A phenylalanine on a strand, flanked by acidic loops and a neighboring helix, marked the binding site on ribose 1,5-bisphosphate phosphokinase from Neptuniibacter.

Target sequence: MQGKLFYLMGASGSGKDSLLQGCRELLHPEDRTIIAHRFITRAAGAGGENHIHLTEKEFNMREQSGLFAMHWTSHKHLYGISSEIDTWLDAGLNVIMNGSREYLSKALEQYDQLVPVMINVDSNLLKKRLINRGRETPQEIEKRLLRHETLLHEMPEETLFVDNSHSLEEGIQTLMTIIKDNDLG

Starting 65-residue minibinder: MTPEEKRKVLIRQLKQDLRSVKIFGRAFMKAVRAGDFKRAAIVFKLWMRYEEKYMKRGREVINAP

Co-folded model of the target and the binder:
């Protein structure tokens, strides 16, 4: 039986990377679960994600050689997930990946065992986090909040939501429970 | 969105909430059967929180025009 592919999505400020790090620390071998690294043209170690950095040339070589199961563009960077996840899924291992909301429809066509997971935060808290970062104008923040709400309304029925509006520990435990006990049929 | 579209979204979200409630309920029973009461307490809190979300959304569907 194939493992499940947990496709995590979440807006900037949702705490998705912190949740993934917490899961990485709590996973045991008997959970039969692997967190896939993303291959990104953005330098590694610059933020909260421990990704594998590739130059654009290196990325394009792998992409053209069929070595990515999935790839997309976001914020002027290229993102890839290694085709080795297919081997892991076929071996019955669950896979957790950091995914793109925009790529989700394509991913659903590729993987019947995909479980969409949306990391969500109360809108007021998300707004405060974006304001405190100071990277956007008030108008840009309102556009991001509206787009976030629109995308939530477009999530497929099978989407599971992780409420990360409380403690980080609670968000991690919610995600771990979904991963360990996702057995609806 | 039209009122019909809004209702359709609310019903979808209600189904999404119910999926989570079922997962946490089963996880709670599994922890209790295993005697893992520390885990059971954690999952019970999550189960009740998502149950509350489900009930709240259910009331929104009933009270929609």
């Amino acid at each position: 039986m194939q493992g499940k592919l947990f496709y995590l999505m979440g807006a900037s400020g949702s705490g998705k990377d912190s949740l993934l790090q917490g899961c990485r620390e709590l996973l045991h071998p008997e959970d039969r679960t692997i967190i896939a690294h993303r291959f990104i043209t953005r330098a590694a170690g610059a933020g909260g994600e421990n990704h594998i950095h590739l130059t654009e040339k290196e990325f394009n070589m792998r992409e053209q050689s069929g070595l990515f199961a999935m790839h997309w563009t976001s914020h002027k960077h290229l993102y890839g997930i290694s085709s080795e996840i297919d081997t892991w899924l076929d071996a019955g291992l669950n896979v957790i990946m950091n995914g793109s909301r925009e790529y989700l429809s394509k991913a659903l066509e590729q993987y019947d065992q995909l479980v969409p997971v949306m990391i969500n935060v109360d809108s007021n808290l998300l707004k405060k986090r974006l304001i405190n970062r100071g990277r956007e104008t008030p108008q840009e923040i309102e556009k991001r909040l509206l787009r976030h709400e629109t995308l939530l309304h477009e999530m497929p029925e099978e989407t599971l939501f992780v409420d990360n509006s409380h403690s980080l520990e609670e968000g991690i435990q919610t995600l771990m429970t979904i991963i360990k006990d996702n057995d609806l049929g | 969105m039209t009122p019909e579209e809004k209702r359709k979204v609310l019903i979808r979200q209600l189904k999404q909430d119910l999926r989570s409630v079922k997962i946490f309920g089963r996880a709670f029973m599994k922890a209790v059967r295993a005697g893992d009461f520390k885990r059971a307490a954690i999952v019970f809190k999550l189960w009740m929180r998502y149950e509350e979300k489900y009930m709240k959304r259910g009331r929104e569907v009933i009270n929609a025009p």

All structures and binding effects were computed and await experimental testing. Below, residues numbered up to 65 belong to the binder and those above 100 to the target.

The first variant, K15→Y/Y50→H, replaced a lysine lying against E157 and a tyrosine that touched T174 and hydrogen-bonded to the F161 and D163 backbone. It gave a large predicted loss against the starting design. No reliable pose emerged; histidine may have been too short to reach the backbone.

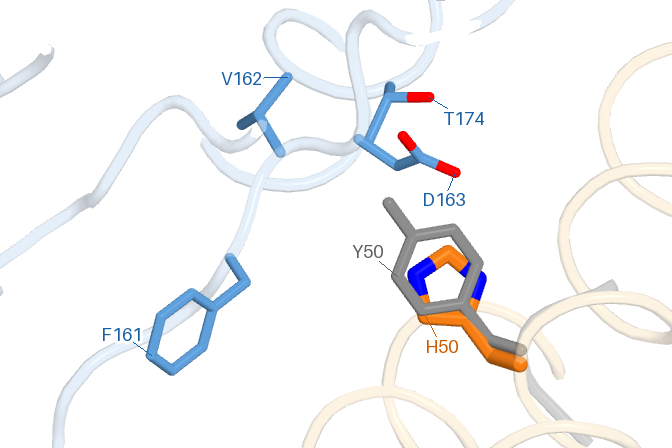
Y50→H near target F161, D163 and T174, with the old side chain gray, the new one orange and target residues blue. The close-ups each come from a single predicted structure, whose polar contacts are dashed; the description keeps to bonds found in a majority of the models.

R26→H/L46→H altered contacts with L184 and with Q173 and T174, respectively. Computed binding went down sharply. The binder's placement was uncertain, but a polar ring may have fitted the target helix less well than leucine.

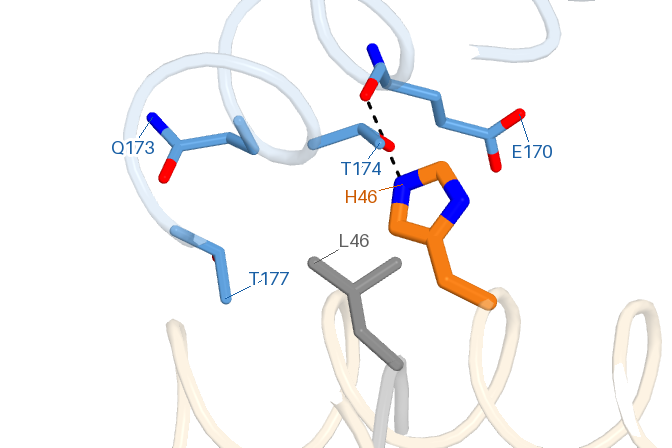
L46→H beside target E170, Q173, T174 and T177.

In F24→E/I42→T/R49→H, the original phenylalanine rested on T174 and T177, the isoleucine on Q173, and the arginine bonded to H166 and E170. The calculation strongly disfavored the variant and found no dependable pose. Losing two hydrophobic side chains was a plausible cause.

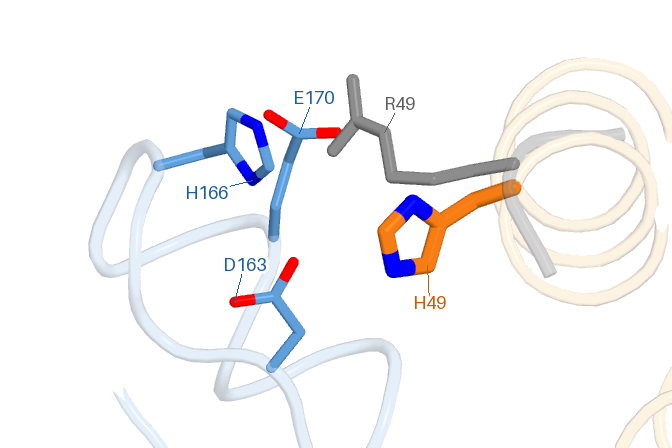
R49→H overlaid on the earlier pose, near target D163, H166 and E170.

S20→M/I23→R/F24→A changed a first-helix cluster: S20 grazed L160 and F161, I23 met L160, and F24 covered T174 and T177. It came out far behind in the prediction, without a settled pose, perhaps because a nonpolar patch lost its ring and gained a charge.

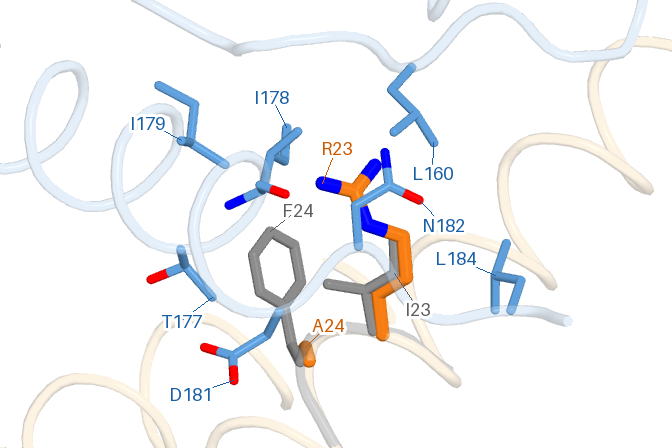
I23→R/F24→A overlaid on the earlier pose, near target L160, T177 and I178.

F24→I/R39→F/Y50→N replaced that same phenylalanine, an arginine hydrogen-bonded to Q173 and T177, and the backbone-binding tyrosine. Computed binding was about level, and the starting design remained the running best. I24 only brushed the threonines, F39 lay on Q173, and N50 had no lasting contact. New I23 packing on T177 and I178 and an R26–D181 salt bridge may have compensated.

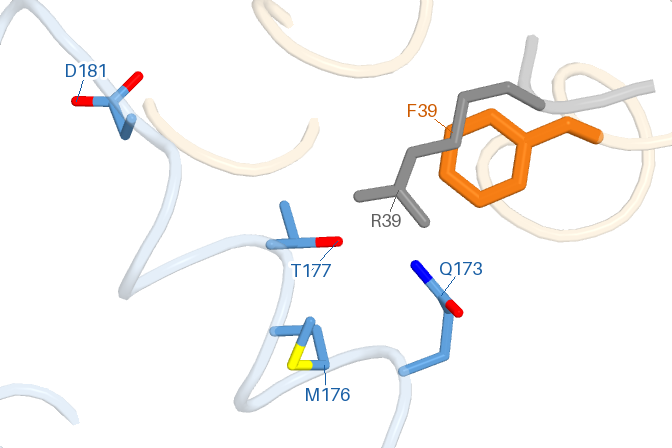
R39→F beside target Q173, M176 and T177.

I11→R/K30→R exchanged an isoleucine with no stable target contact and a lysine paired with D181. A predicted gain made this the running best. R11 stayed unengaged and R30 merely skimmed K180 and D181, while R26 took over the D181 salt bridge. These contacts did not clearly explain the gain.

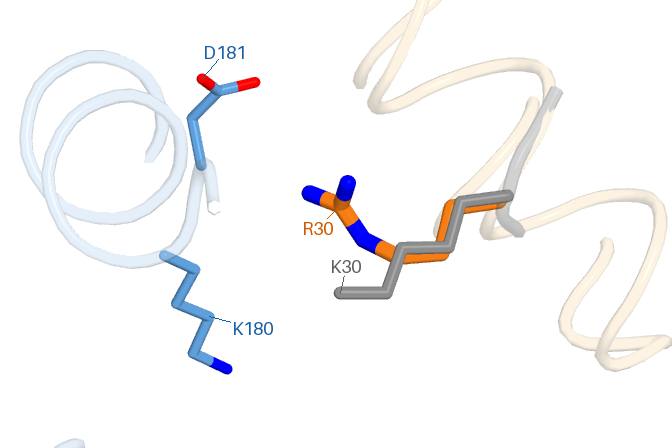
K30→R beside target K180 and D181.

R30→K/I42→L/Y50→Q restored the lysine at that marginal contact and replaced the residues meeting Q173 and the F161 and D163 backbone. The predicted loss was large, and no trustworthy pose was available to explain it.

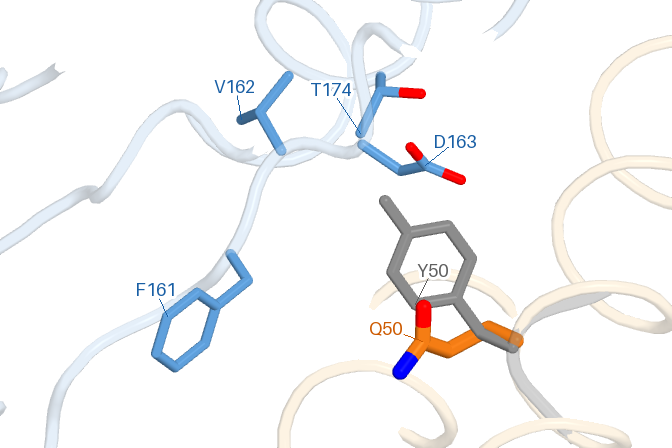
Y50→Q overlaid on the earlier pose, near target F161, D163 and T174.

I42→L/Y50→Q/K53→S repeated two of those changes and removed a lysine salt-bridged to D163. It came out ahead in the prediction and was carried forward. L42 still met Q173, Q50 and S53 lacked persistent contacts, and F24 reached I178. The contrast with the preceding variant suggested that the shared changes depended on having R30, S53 or both.

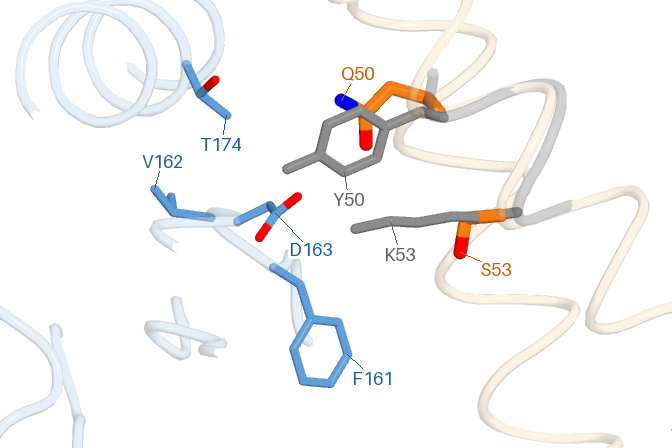
Y50→Q/K53→S near target F161, D163 and T174.

Q16→E/R49→K altered a glutamine hydrogen-bonded to the M155 and P156 backbone and an arginine contacting H166 and E170. It was predicted to diminish binding greatly, and the pose was unresolved. Glutamate cannot donate the amide's hydrogen bonds and may have been repelled by E157, although K49 could also have contributed.

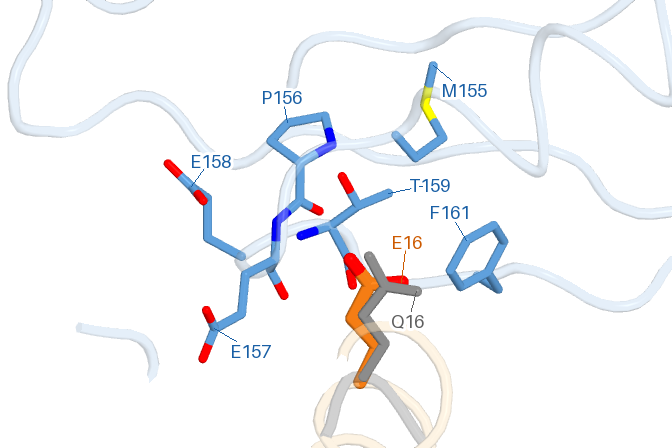
Q16→E overlaid on the earlier pose, near target M155, P156 and E157.

Q16→H/R19→K changed the same glutamine and an arginine resting on L160. Computed binding fell steeply. K19 kept its contact, but H16 bonded to the backbone of E157 and T159 instead, and F24 left I178. The particular backbone partners of glutamine therefore seemed to matter.

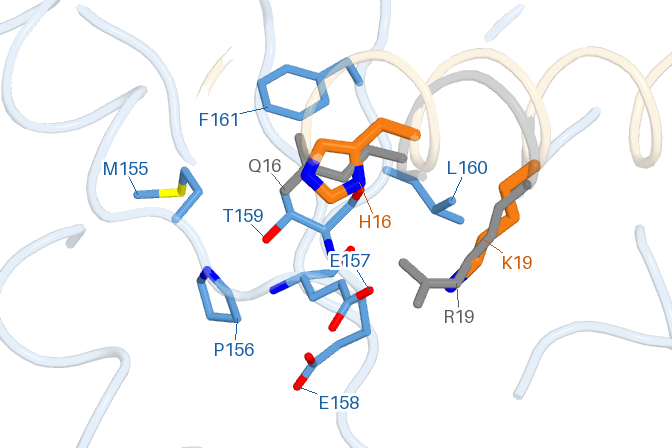
Q16→H/R19→K along target M155 through F161.

R12→N/R30→Y replaced one arginine that bonded to the H153 backbone and touched E157, and another that grazed K180 and D181. The prediction was essentially unchanged, and neither change was kept. N12 retained only the E157 contact and Y30 held none, suggesting that the H153 bond was dispensable in this setting.

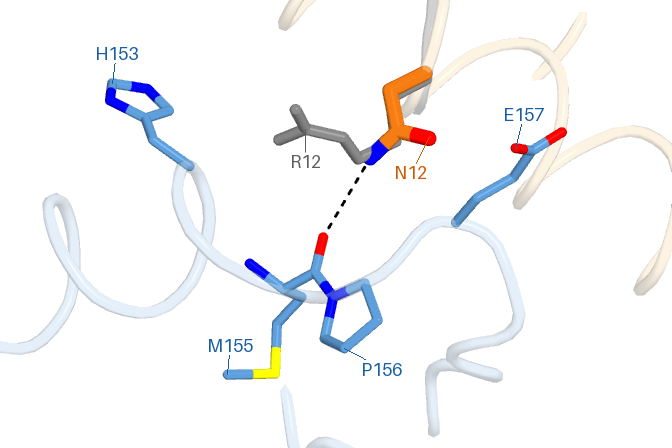
R12→N near target H153, P156 and E157.

K45→Y/E60→S exchanged a lysine salt-bridged to E170 and a glutamate without a regular target partner. The predicted gain was large, giving a new running best. Y45 lay against E170 and hydrogen-bonded to it, S60 bonded to E149, I23 reached I178, and Q50 engaged the F161 and D163 backbone. Added packing and relief of repulsion near E149 were both plausible, but neither change was tested alone.

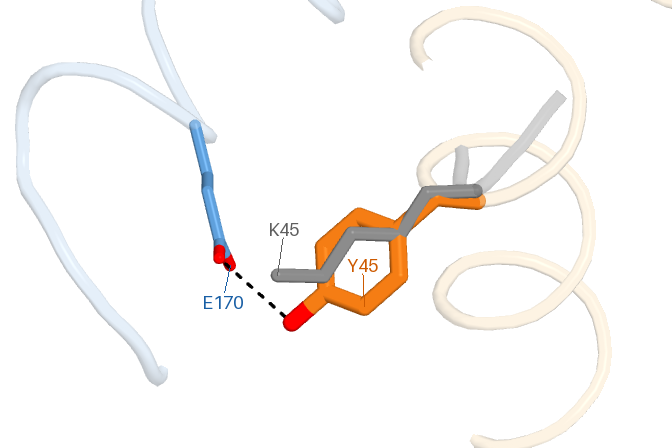
K45→Y beside target E170.

F24→H/S53→Y changed the ring covering T174, T177 and I178 and a serine now touching D163. The calculation heavily disfavored it. Y53 hydrogen-bonded to D163, but H24 kept only T177, and Q50 lost both backbone bonds. Histidine may have been too polar for this patch, or the tyrosine may have displaced Q50.

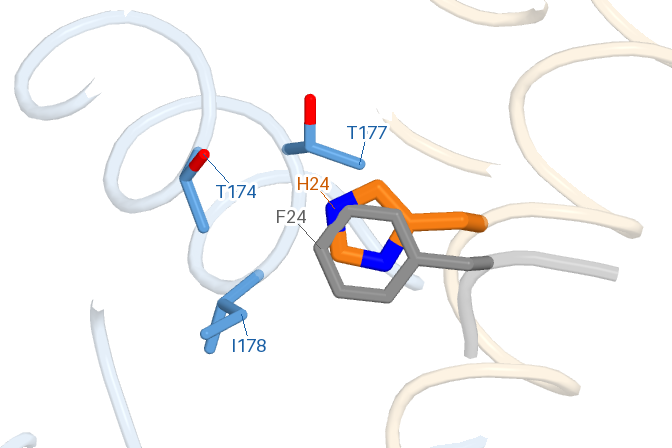
F24→H against target T174, T177 and I178.

S20→D/V61→D replaced a serine in faint contact with L160 and a valine against H153. Computed binding went far down. The binder adopted a different pose, with D20 paired to R147 and D61 disengaged, possibly because the acidic site repelled the added carboxylates.

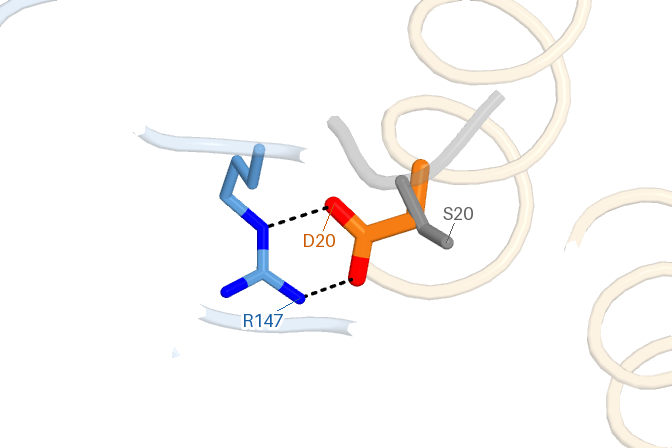
S20→D near target R147, with the old binder overlaid on the new pose.

S20→V/R26→K/Q50→H altered that serine, an arginine bridging D181 and D183, and the glutamine holding the F161 and D163 backbone. A large predicted loss followed. V20 settled on L160, but K26 formed neither salt bridge and H50 neither backbone bond, which probably outweighed the added packing.

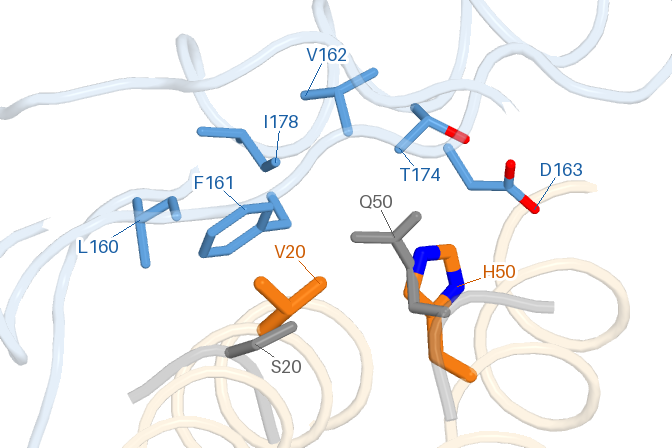
S20→V/Q50→H near target L160, F161, D163 and T174.

In Q16→Y/A27→L, the old glutamine held the M155 and P156 backbone, and the alanine scarcely reached T177. The variant finished far behind in the prediction. The pose shifted: Y16 touched only F161, L27 met D181, and R12 lost its contacts. The larger side chains may have pushed the first helix off the loop.

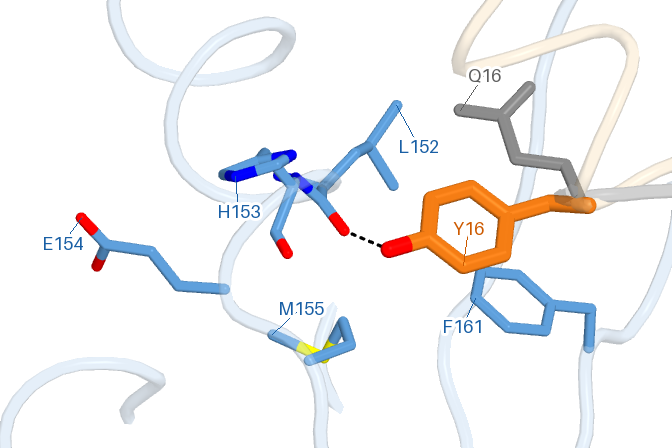
Q16→Y near target H153, M155 and F161, with the old binder overlaid on the new pose.

R12→L/R57→K replaced an arginine contacting H153, P156 and E157 and another lying on F161. It was predicted to diminish binding substantially. L12 kept only E157, K57 left F161, and Q16 lost its M155 bond. Because the earlier N12 variant had tolerated losing the H153 bond, leucine's nonpolar character or the change at 57 seemed the likelier cause.

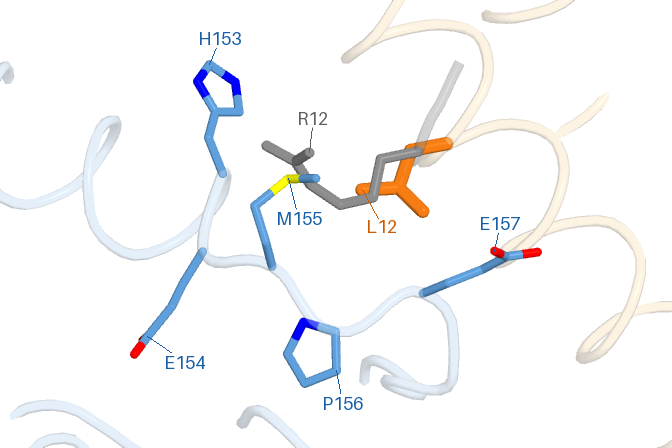
R12→L near target H153, P156 and E157.

K15→R/R39→K exchanged a lysine paired with E157 and the arginine bonded to Q173 and T177. Computed binding held roughly steady, and the running best stood. R15 preserved the salt bridge, whereas K39 disengaged and R49 lost its E170 pairing, suggesting that those lost bonds were not essential.

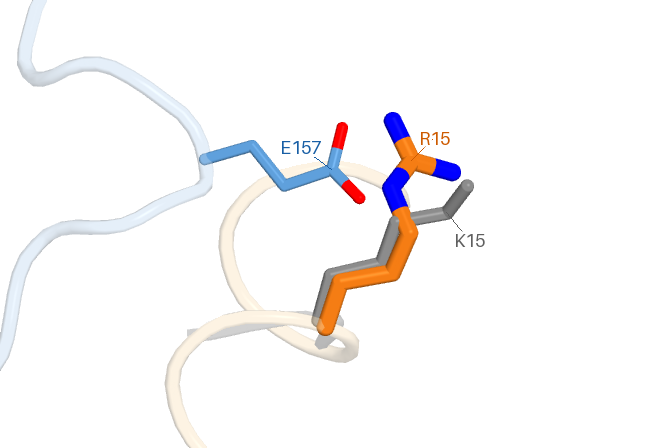
K15→R beside target E157.

The best design overall carried I11→R/K30→R/I42→L/K45→Y/Y50→Q/K53→S/E60→S. It came out far ahead of the start in the prediction, with a confidently modelled interface.

Final sequence: MTPEEKRKVLRRQLKQDLRSVKIFGRAFMRAVRAGDFKRAALVFYLWMRQEESYMKRGRSVINAP

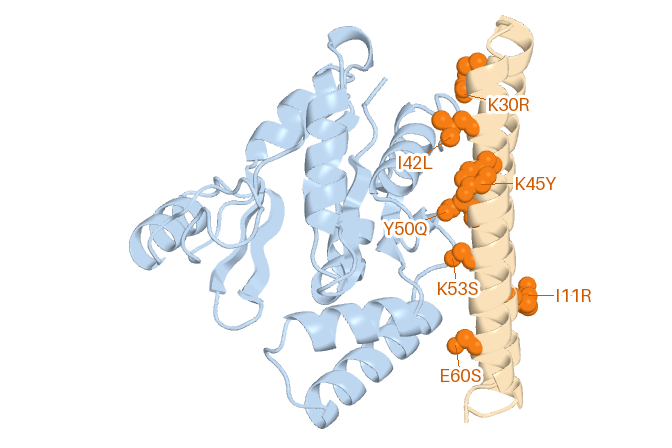
The final complex, with the target pale blue, the binder pale orange and side chains that differ from the start as orange spheres.

On the binder's first helix, the predictions favored glutamine at 16 to bond with the M155 and P156 backbone, and hydrophobic residues at 23 and 24 over L160, T174, T177 and I178. Positive charge flanked this core, with lysine or arginine at 15 facing E157 and arginine at 26 facing D181 and D183. On the second helix, they favored tyrosine at 45 against E170 together with serine at 60 near E149, while retaining L46, R57 and a side chain at 50 able to hydrogen-bond to the F161 and D163 backbone. They disfavored variants that added carboxylates facing this acidic site, placed rings at 16, or put polar residues at 24 or 46, although each of these preferences was inferred from changes made in combination.